# Mutating a nanobody against TusC

The target is sulfurtransferase complex subunit TusC from Cellvibrionaceae.

Target sequence: MNPKKIMVINTHAPYGKATARESLDAVLAASAYDQDLSLLFLGDAVFQLLQQQDTAALEAKSLSTALPVLPLYDVTAIYAQQSALDARGLTRADLVLDVECLENHQITALMDSQDILLSF

Starting nanobody binder, numbered sequentially rather than by an antibody scheme: QVQLAESGGGLVQAGGSLRLSCAASGRLFNFHLLGWFRQAPGKERDFVAGISRQQGMTYYADSVKGRFTITRDNYKNTLYLQMDSLKPEDTAVYYCKGTTWSSARKRYYSVWGQGTLVTVSS

Backbone model:
């Protein structure tokens, strides 16, 4: 059986909605099936990757402590939109994880190569 | 090239305690994340506990919270799992796993140990 190429795409900030948590749960569930899994943060979702202060909203704090363990679950291909980071004044040093930052044309090519896209 | 070696498994009565060790050979500083997984007969490998190199942040599966403690000895670069209040359902082969980021490949890489058997009897 050939592994499917599955990309989970996050598009929302970590605040006020369960969407970011739903995406994390999907990633963890999918990681158990030996599929070619990747994770992409677009637009406001790049805020999910920030280290949260002790006074941050509980949902945002919970995400920033859970995301760094994804590599232990074999989630090894993690991407962020470079233009989203730039537009928000963020750099790689601000992130809780090492990720590959992609330009928009690289994101388009990467998405085109996937068998399944799951957008949150 | 980096190898992980688990030790400390064995037979223990329910309610007892056991301490597992995981020693890394070769490249002492390569692991950004370390963790323990377990596999009971006929089941998938399940996450047990993890620890980050940065600030020693720890993570636990719900089934072991309050009973298991993961620690890292930075001097020896050795990972430990203290298992207290053991139950028969904790019976499994326990595996150490290490992960590291490759800046050249821009992705995480991981390696498993060989496993150590823990049997918890009634």

Every structure and binding effect described here comes from computation, not experiment.

## Gly50Asn

The binder's Gly50, in CDR2, grazes the target's Leu72. What would you expect from Gly50Asn? Expect weaker binding: the candidate is predicted to be worse and has no reliable pose. Glycine has no side chain, so asparagine may add bulk and polarity where a hydrophobic surface needs to come close.

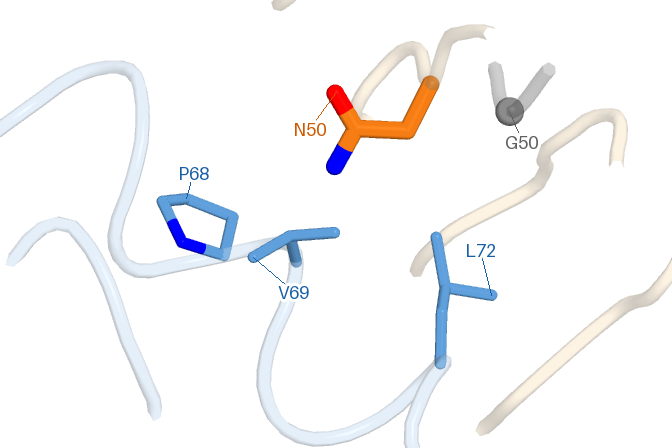
Gly50Asn near the target's Pro68, Val69 and Leu72, with the old residue gray, the new one orange and target residues blue. The close-ups each come from a single predicted structure, whose polar contacts are dashed; the text goes by what most predictions agree on, which may be fewer bonds.

## Met57Ser+Trp101Tyr

The binder's Met57, in CDR2, has no lasting target contact, while Trp101, in CDR3, rests against the target's Asp98 and Val99. How does Met57Ser+Trp101Tyr stack up against the best design so far? It is roughly level in predicted binding.

Ser57 makes no steady contact either. The smaller ring of Tyr101 keeps Asp98 but loses Val99, and the binder's Lys106 gains a salt bridge to the target's Glu100. Loss and gain may offset each other.

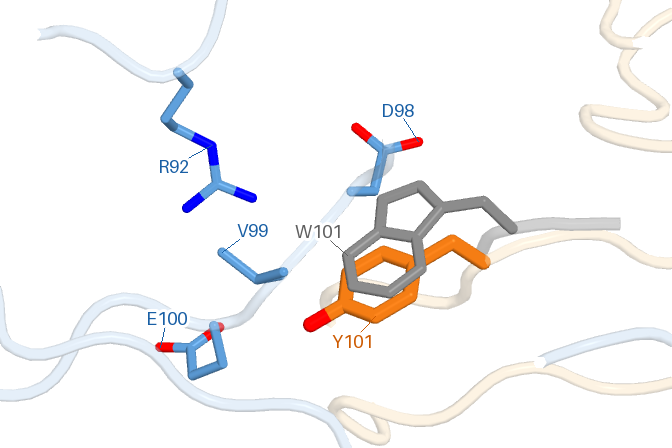
Trp101Tyr with the target's Arg92, Asp98, Val99 and Glu100.

## Met57Leu

Here the binder's uninvolved Met57 changes alone. How does Met57Leu fare? About equally, by prediction. Leucine only brushes the target's Gln51, so this hydrophobic swap probably buries little new surface.

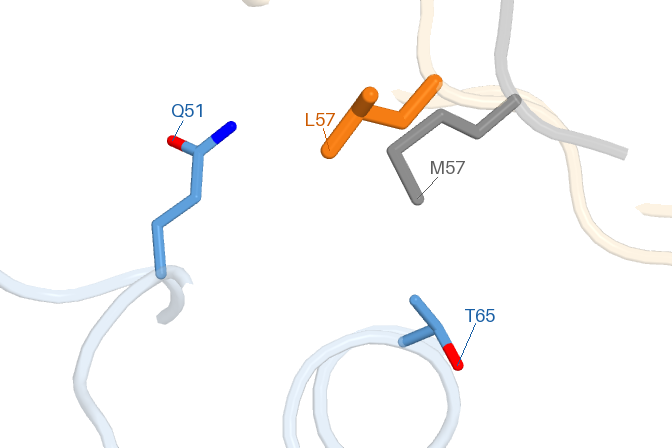
Met57Leu with the target's Gln51 and Thr65.

## Gly50Val

The binder's Gly50, just touching the target's Leu72, now becomes valine. Does Gly50Val send predicted binding up, down or nowhere? Down, and the model cannot place the binder with confidence. Since polar asparagine and nonpolar valine both do worse, size is a likelier cause than polarity.

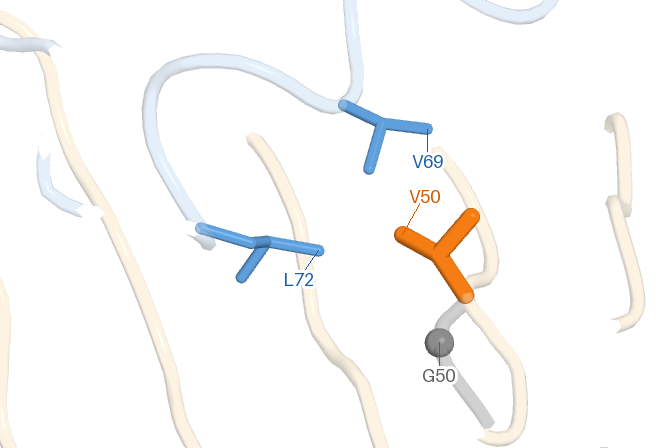
Gly50Val with the target's Val69 and Leu72.

## Leu34Phe

The binder's Leu34, in CDR1, makes glancing contact with the target's Leu72. Does Leu34Phe weaken or strengthen binding? Neither, as modelled. The contact stays marginal, which suggests that the added ring does not face the target.

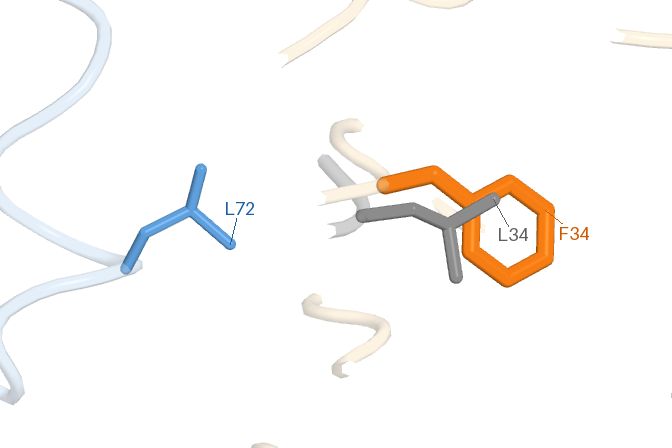
Leu34Phe with the target's Leu72.

## Lys106Arg

The binder's Lys106, in CDR3, lies against Glu100 on a target strand. What would you expect from Lys106Arg? Expect roughly unchanged binding. Arginine keeps the contact and adds a salt bridge to Glu100. The charge was already positive, and exposed ion pairs compete with water, which may explain the lack of benefit.

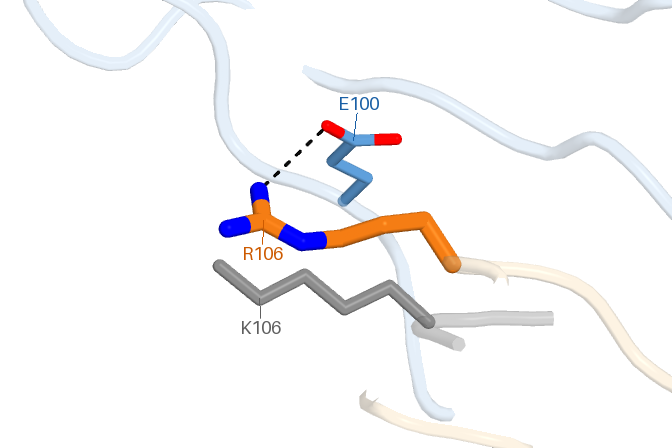
Lys106Arg with the target's Glu100.

## Arg107Asp

The binder's Arg107, in CDR3, skims the target's Thr76, Ala77 and Tyr79. How does Arg107Asp stack up? It falls behind in predicted binding, with no dependable pose. Such light contacts do not explain the drop. One possibility is that reversing the charge is unfavorable near a target surface that includes Asp74, Asp98 and Glu100.

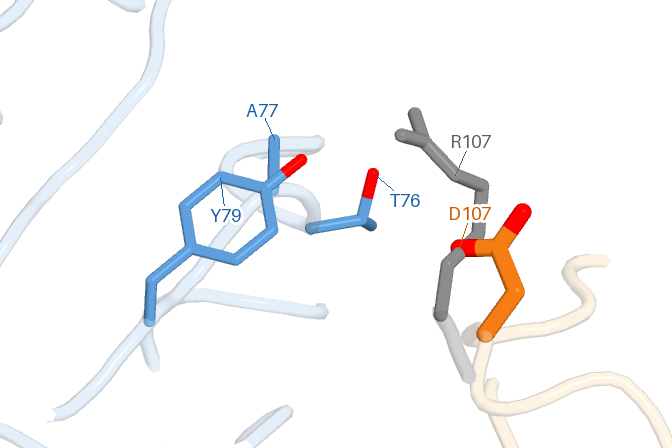
Arg107Asp with the target's Thr76, Ala77 and Tyr79.

## Gly35Ser

The binder's Gly35, in CDR1, only just reaches the target's Leu72. How does Gly35Ser fare? Worse, by prediction, and its placement is uncertain. Like Gly50, this glycine may leave room for Leu72 that even a small side chain would crowd.

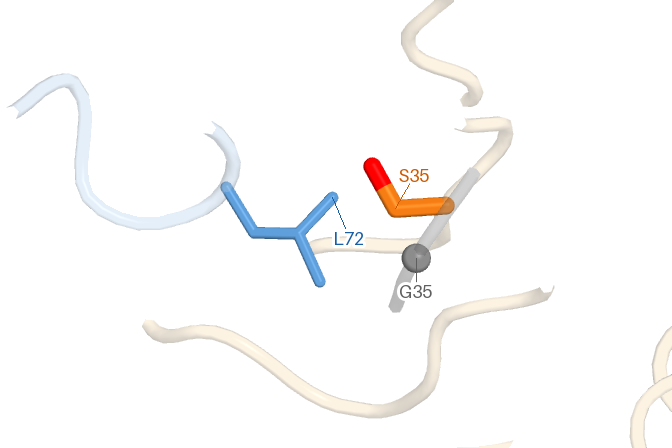
Gly35Ser with the target's Leu72.

## Tyr59Ala+Tyr108Ile

The binder's Tyr59, in CDR2, leans on the target's helical Thr65 and Val69. Tyr108, in CDR3, contacts the target's Pro71, Thr76 and Asp98, and hydrogen bonds to the backbone at Thr76 and Asp98. Is predicted binding up, down or flat with Tyr59Ala+Tyr108Ile?

Down, and no trustworthy pose emerges. Removing the aromatic rings probably costs considerable packing, but the loss cannot be assigned to either mutation. The starting nanobody remains the best design so far.

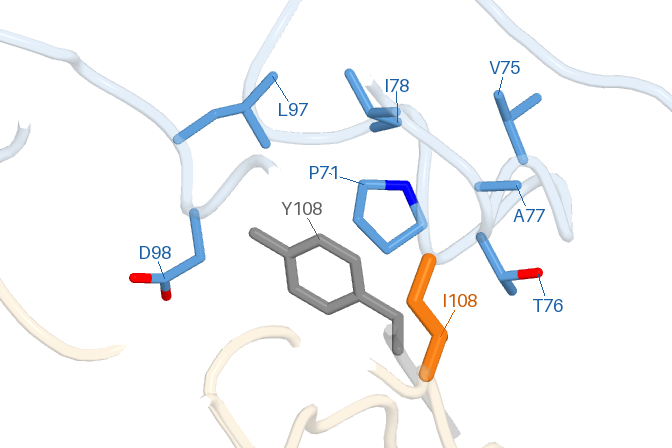
Tyr108Ile laid onto the earlier design's pose, with target residues including Pro71, Thr76 and Asp98.

## Thr99Val

The binder's Thr99, in CDR3, sits against the target's helical Pro71 and Leu72. Does Thr99Val weaken or strengthen binding? It strengthens predicted binding and is carried forward.

Valine touches the same residues. It has nearly threonine's shape, with a methyl in place of the hydroxyl, so it likely preserves the fit while avoiding the cost of burying a polar group against nonpolar neighbors.

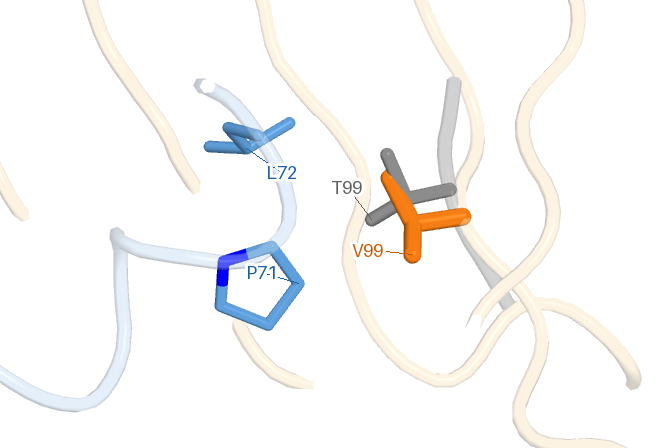
Thr99Val with the target's Pro71 and Leu72.

## Ser103Glu

The binder's Ser103, in CDR3, has no steady partner on the target. What would you expect from adding Ser103Glu? Expect stronger binding: this candidate becomes the best design so far.

The longer, acidic side chain forms a salt bridge with the target's Arg92. Like charges also end up close, with Glu103 near the target's Asp98 and the binder's Lys106 near Arg92, but the new attraction appears to outweigh them.

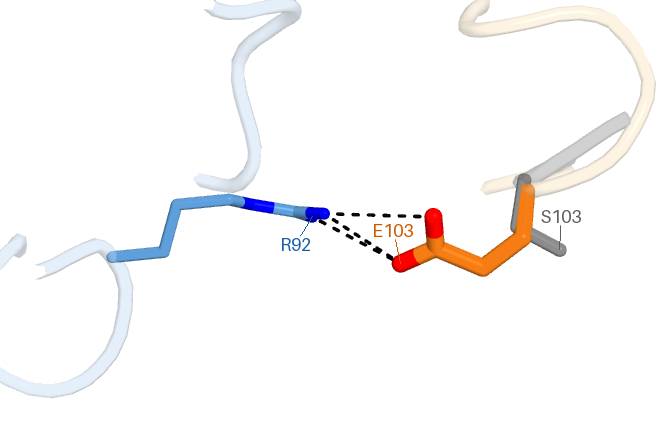
Ser103Glu with the target's Arg92.

## Gln55Asp

The binder's Gln55, in CDR2, makes no consistent target contact at this stage. How does Gln55Asp stack up? It is roughly level in predicted binding. Aspartate merely grazes Gln51 in a target loop and forms no salt bridge, so its charge probably adds little.

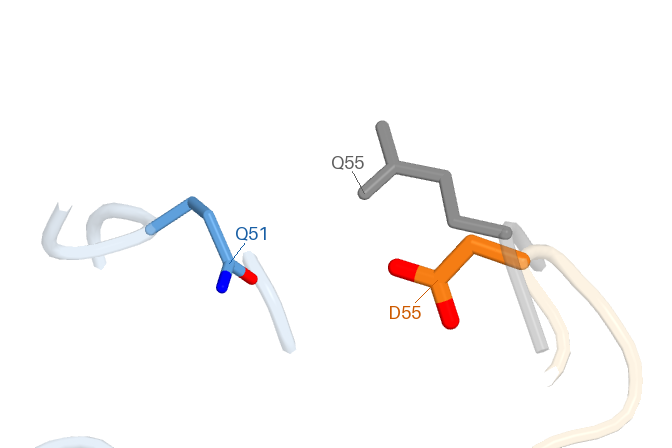
Gln55Asp with the target's Gln51.

## His32Val+Ser110Gly

The binder's His32, in CDR1, lightly touches the target's Asp98, and Ser110, in CDR3, brushes the target's Asp74. How does His32Val+Ser110Gly fare? Better, by prediction, and both mutations are carried forward.

Val32 still only skims Asp98, and Gly110 has no steady contact, so these contacts do not explain the gain. The loops may settle more favorably, but neither mutation can be credited alone.

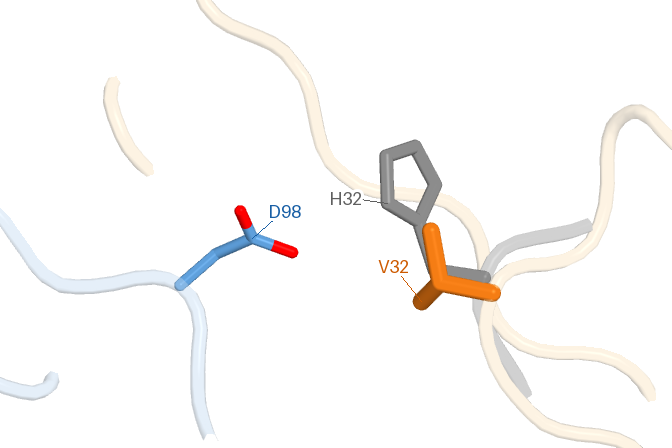
His32Val with the target's Asp98.

## Gln55Leu+Tyr108His

In the best design so far, the binder's Gln55 now hydrogen bonds to the target's Gln51. Tyr108 still contacts the target's Pro71, Thr76 and Asp98, with hydrogen bonds to the backbone at Thr76 and Asp98. Is predicted binding up, down or flat with Gln55Leu+Tyr108His? Far down.

Leu55 cannot make the Gln51 bond. His108 keeps its contact and backbone bond with Thr76 but loses Pro71 and Asp98. The pose shifts: the binder's Leu33 gains the target's Val69, but Trp101 leaves Asp98 and Val99, and the bridge from Glu103 to Arg92 breaks. Histidine may be too short to hold CDR3 in place, though Leu55 could contribute too.

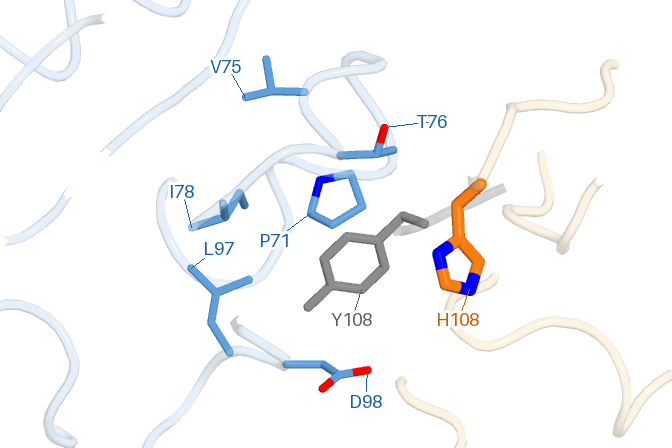
Tyr108His with target residues including Pro71, Thr76 and Asp98.

## Leu34Met

The binder's Leu34 remains in faint contact with the target's Leu72. Does Leu34Met weaken or strengthen binding? Neither; predicted binding holds steady. Methionine touches Leu72 just as lightly, while the neighboring Leu33 picks up the target's Val69. Together with the phenylalanine result, this suggests that position 34 tolerates various hydrophobic side chains.

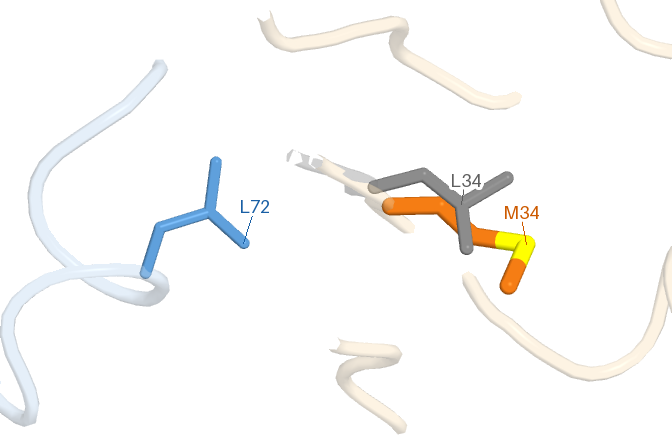
Leu34Met with the target's Leu72.

## Tyr108Arg

This time the binder's Tyr108, nestled among the target's Pro71, Thr76 and Asp98, changes alone. What would you expect from Tyr108Arg? Expect much weaker binding.

Arginine keeps Thr76 and even forms a salt bridge with Asp98, but loses Pro71 and the bond to Asp98's backbone. The pose shifts again, breaking the Trp101 contacts and the Glu103 salt bridge. New contacts from the binder's Leu33 to the target's Val69, and from Phe47 to Leu72, do not compensate. Tyrosine's ring and hydroxyl likely anchor CDR3 in a way that charge cannot, which fits the isoleucine and histidine candidates too.

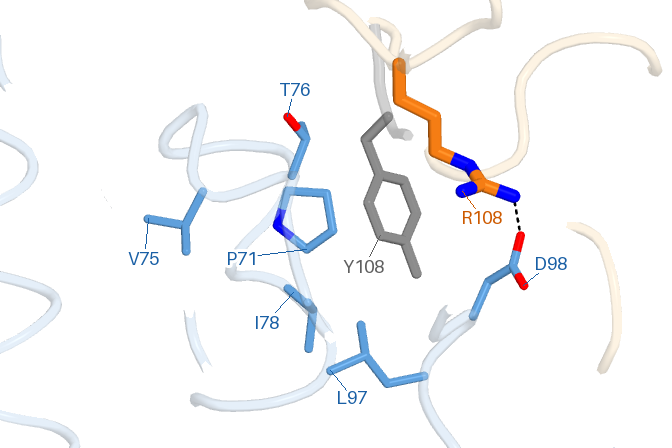
Tyr108Arg with target residues including Pro71, Thr76 and Asp98.

## Val99Leu

The binder's Val99 fits against the target's Pro71 and Leu72. How does Val99Leu stack up? Far behind in predicted binding.

Leucine touches the same residues, but the binder's Tyr108 loses its backbone-to-backbone hydrogen bond with the target's Thr76. The longer side chain may wedge the surfaces apart. Across threonine, valine and leucine, greater hydrophobicity seems to help only while the shape still fits.

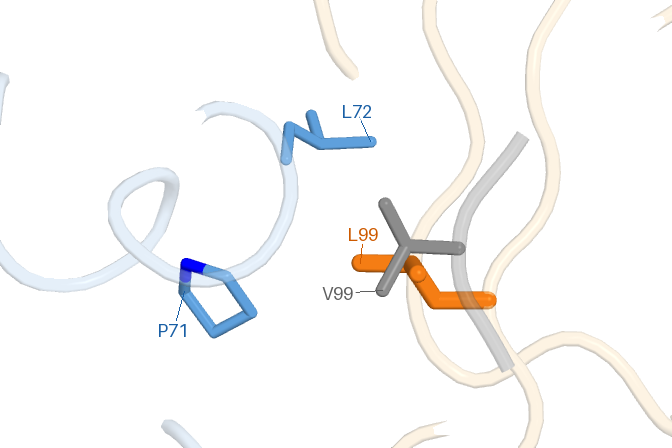
Val99Leu with the target's Pro71 and Leu72.

## What this target wants from a binder

The best design overall is His32Val+Thr99Val+Ser103Glu+Ser110Gly. Its predicted binding is far better than the starting nanobody's, and its interface is modelled with confidence.

Final sequence: QVQLAESGGGLVQAGGSLRLSCAASGRLFNFVLLGWFRQAPGKERDFVAGISRQQGMTYYADSVKGRFTITRDNYKNTLYLQMDSLKPEDTAVYYCKGVTWSEARKRYYGVWGQGTLVTVSS

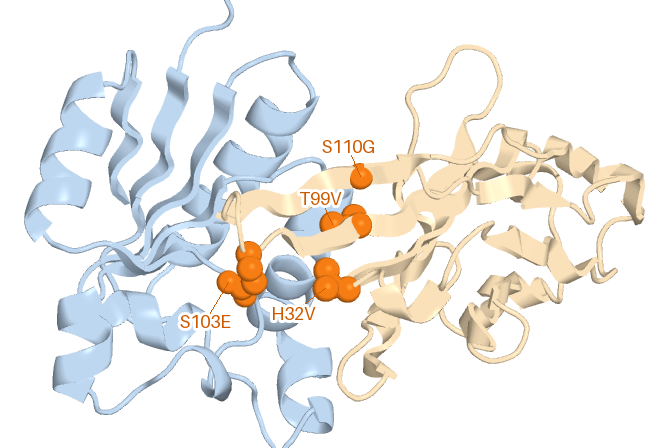
The whole final complex, with the target pale blue, the binder pale orange and side chains that differ from the start as orange spheres.

The predictions favor a close, nonpolar fit around the target's Pro71, Leu72 and Tyr73, supplied by the binder's Leu33, Phe37, Phe47 and a compact valine at 99. The binder's Lys97, never varied, bonds to Leu72's backbone and pairs with Asp74. In CDR2, Tyr59 covers the target's Thr65, Pro68 and Val69, while Gln55 and Met57 reach Gln51 and Thr55.

In CDR3, they favor tyrosine at 108 for both packing and hydrogen bonding, and glutamate at 103 facing the target's Arg92. An aromatic residue at 101 lies against the target's Asp98, and either lysine or arginine serves at 106, beside Glu100. Val32 and Gly110 are supported only as a pair, and the substitutions tried alone at 34, 55 and 57 make little difference.

The predictions argue against adding side chains at the binder's Gly35 or Gly50, enlarging Val99, reversing the charge of Arg107, or giving up Tyr108, even in exchange for a salt bridge.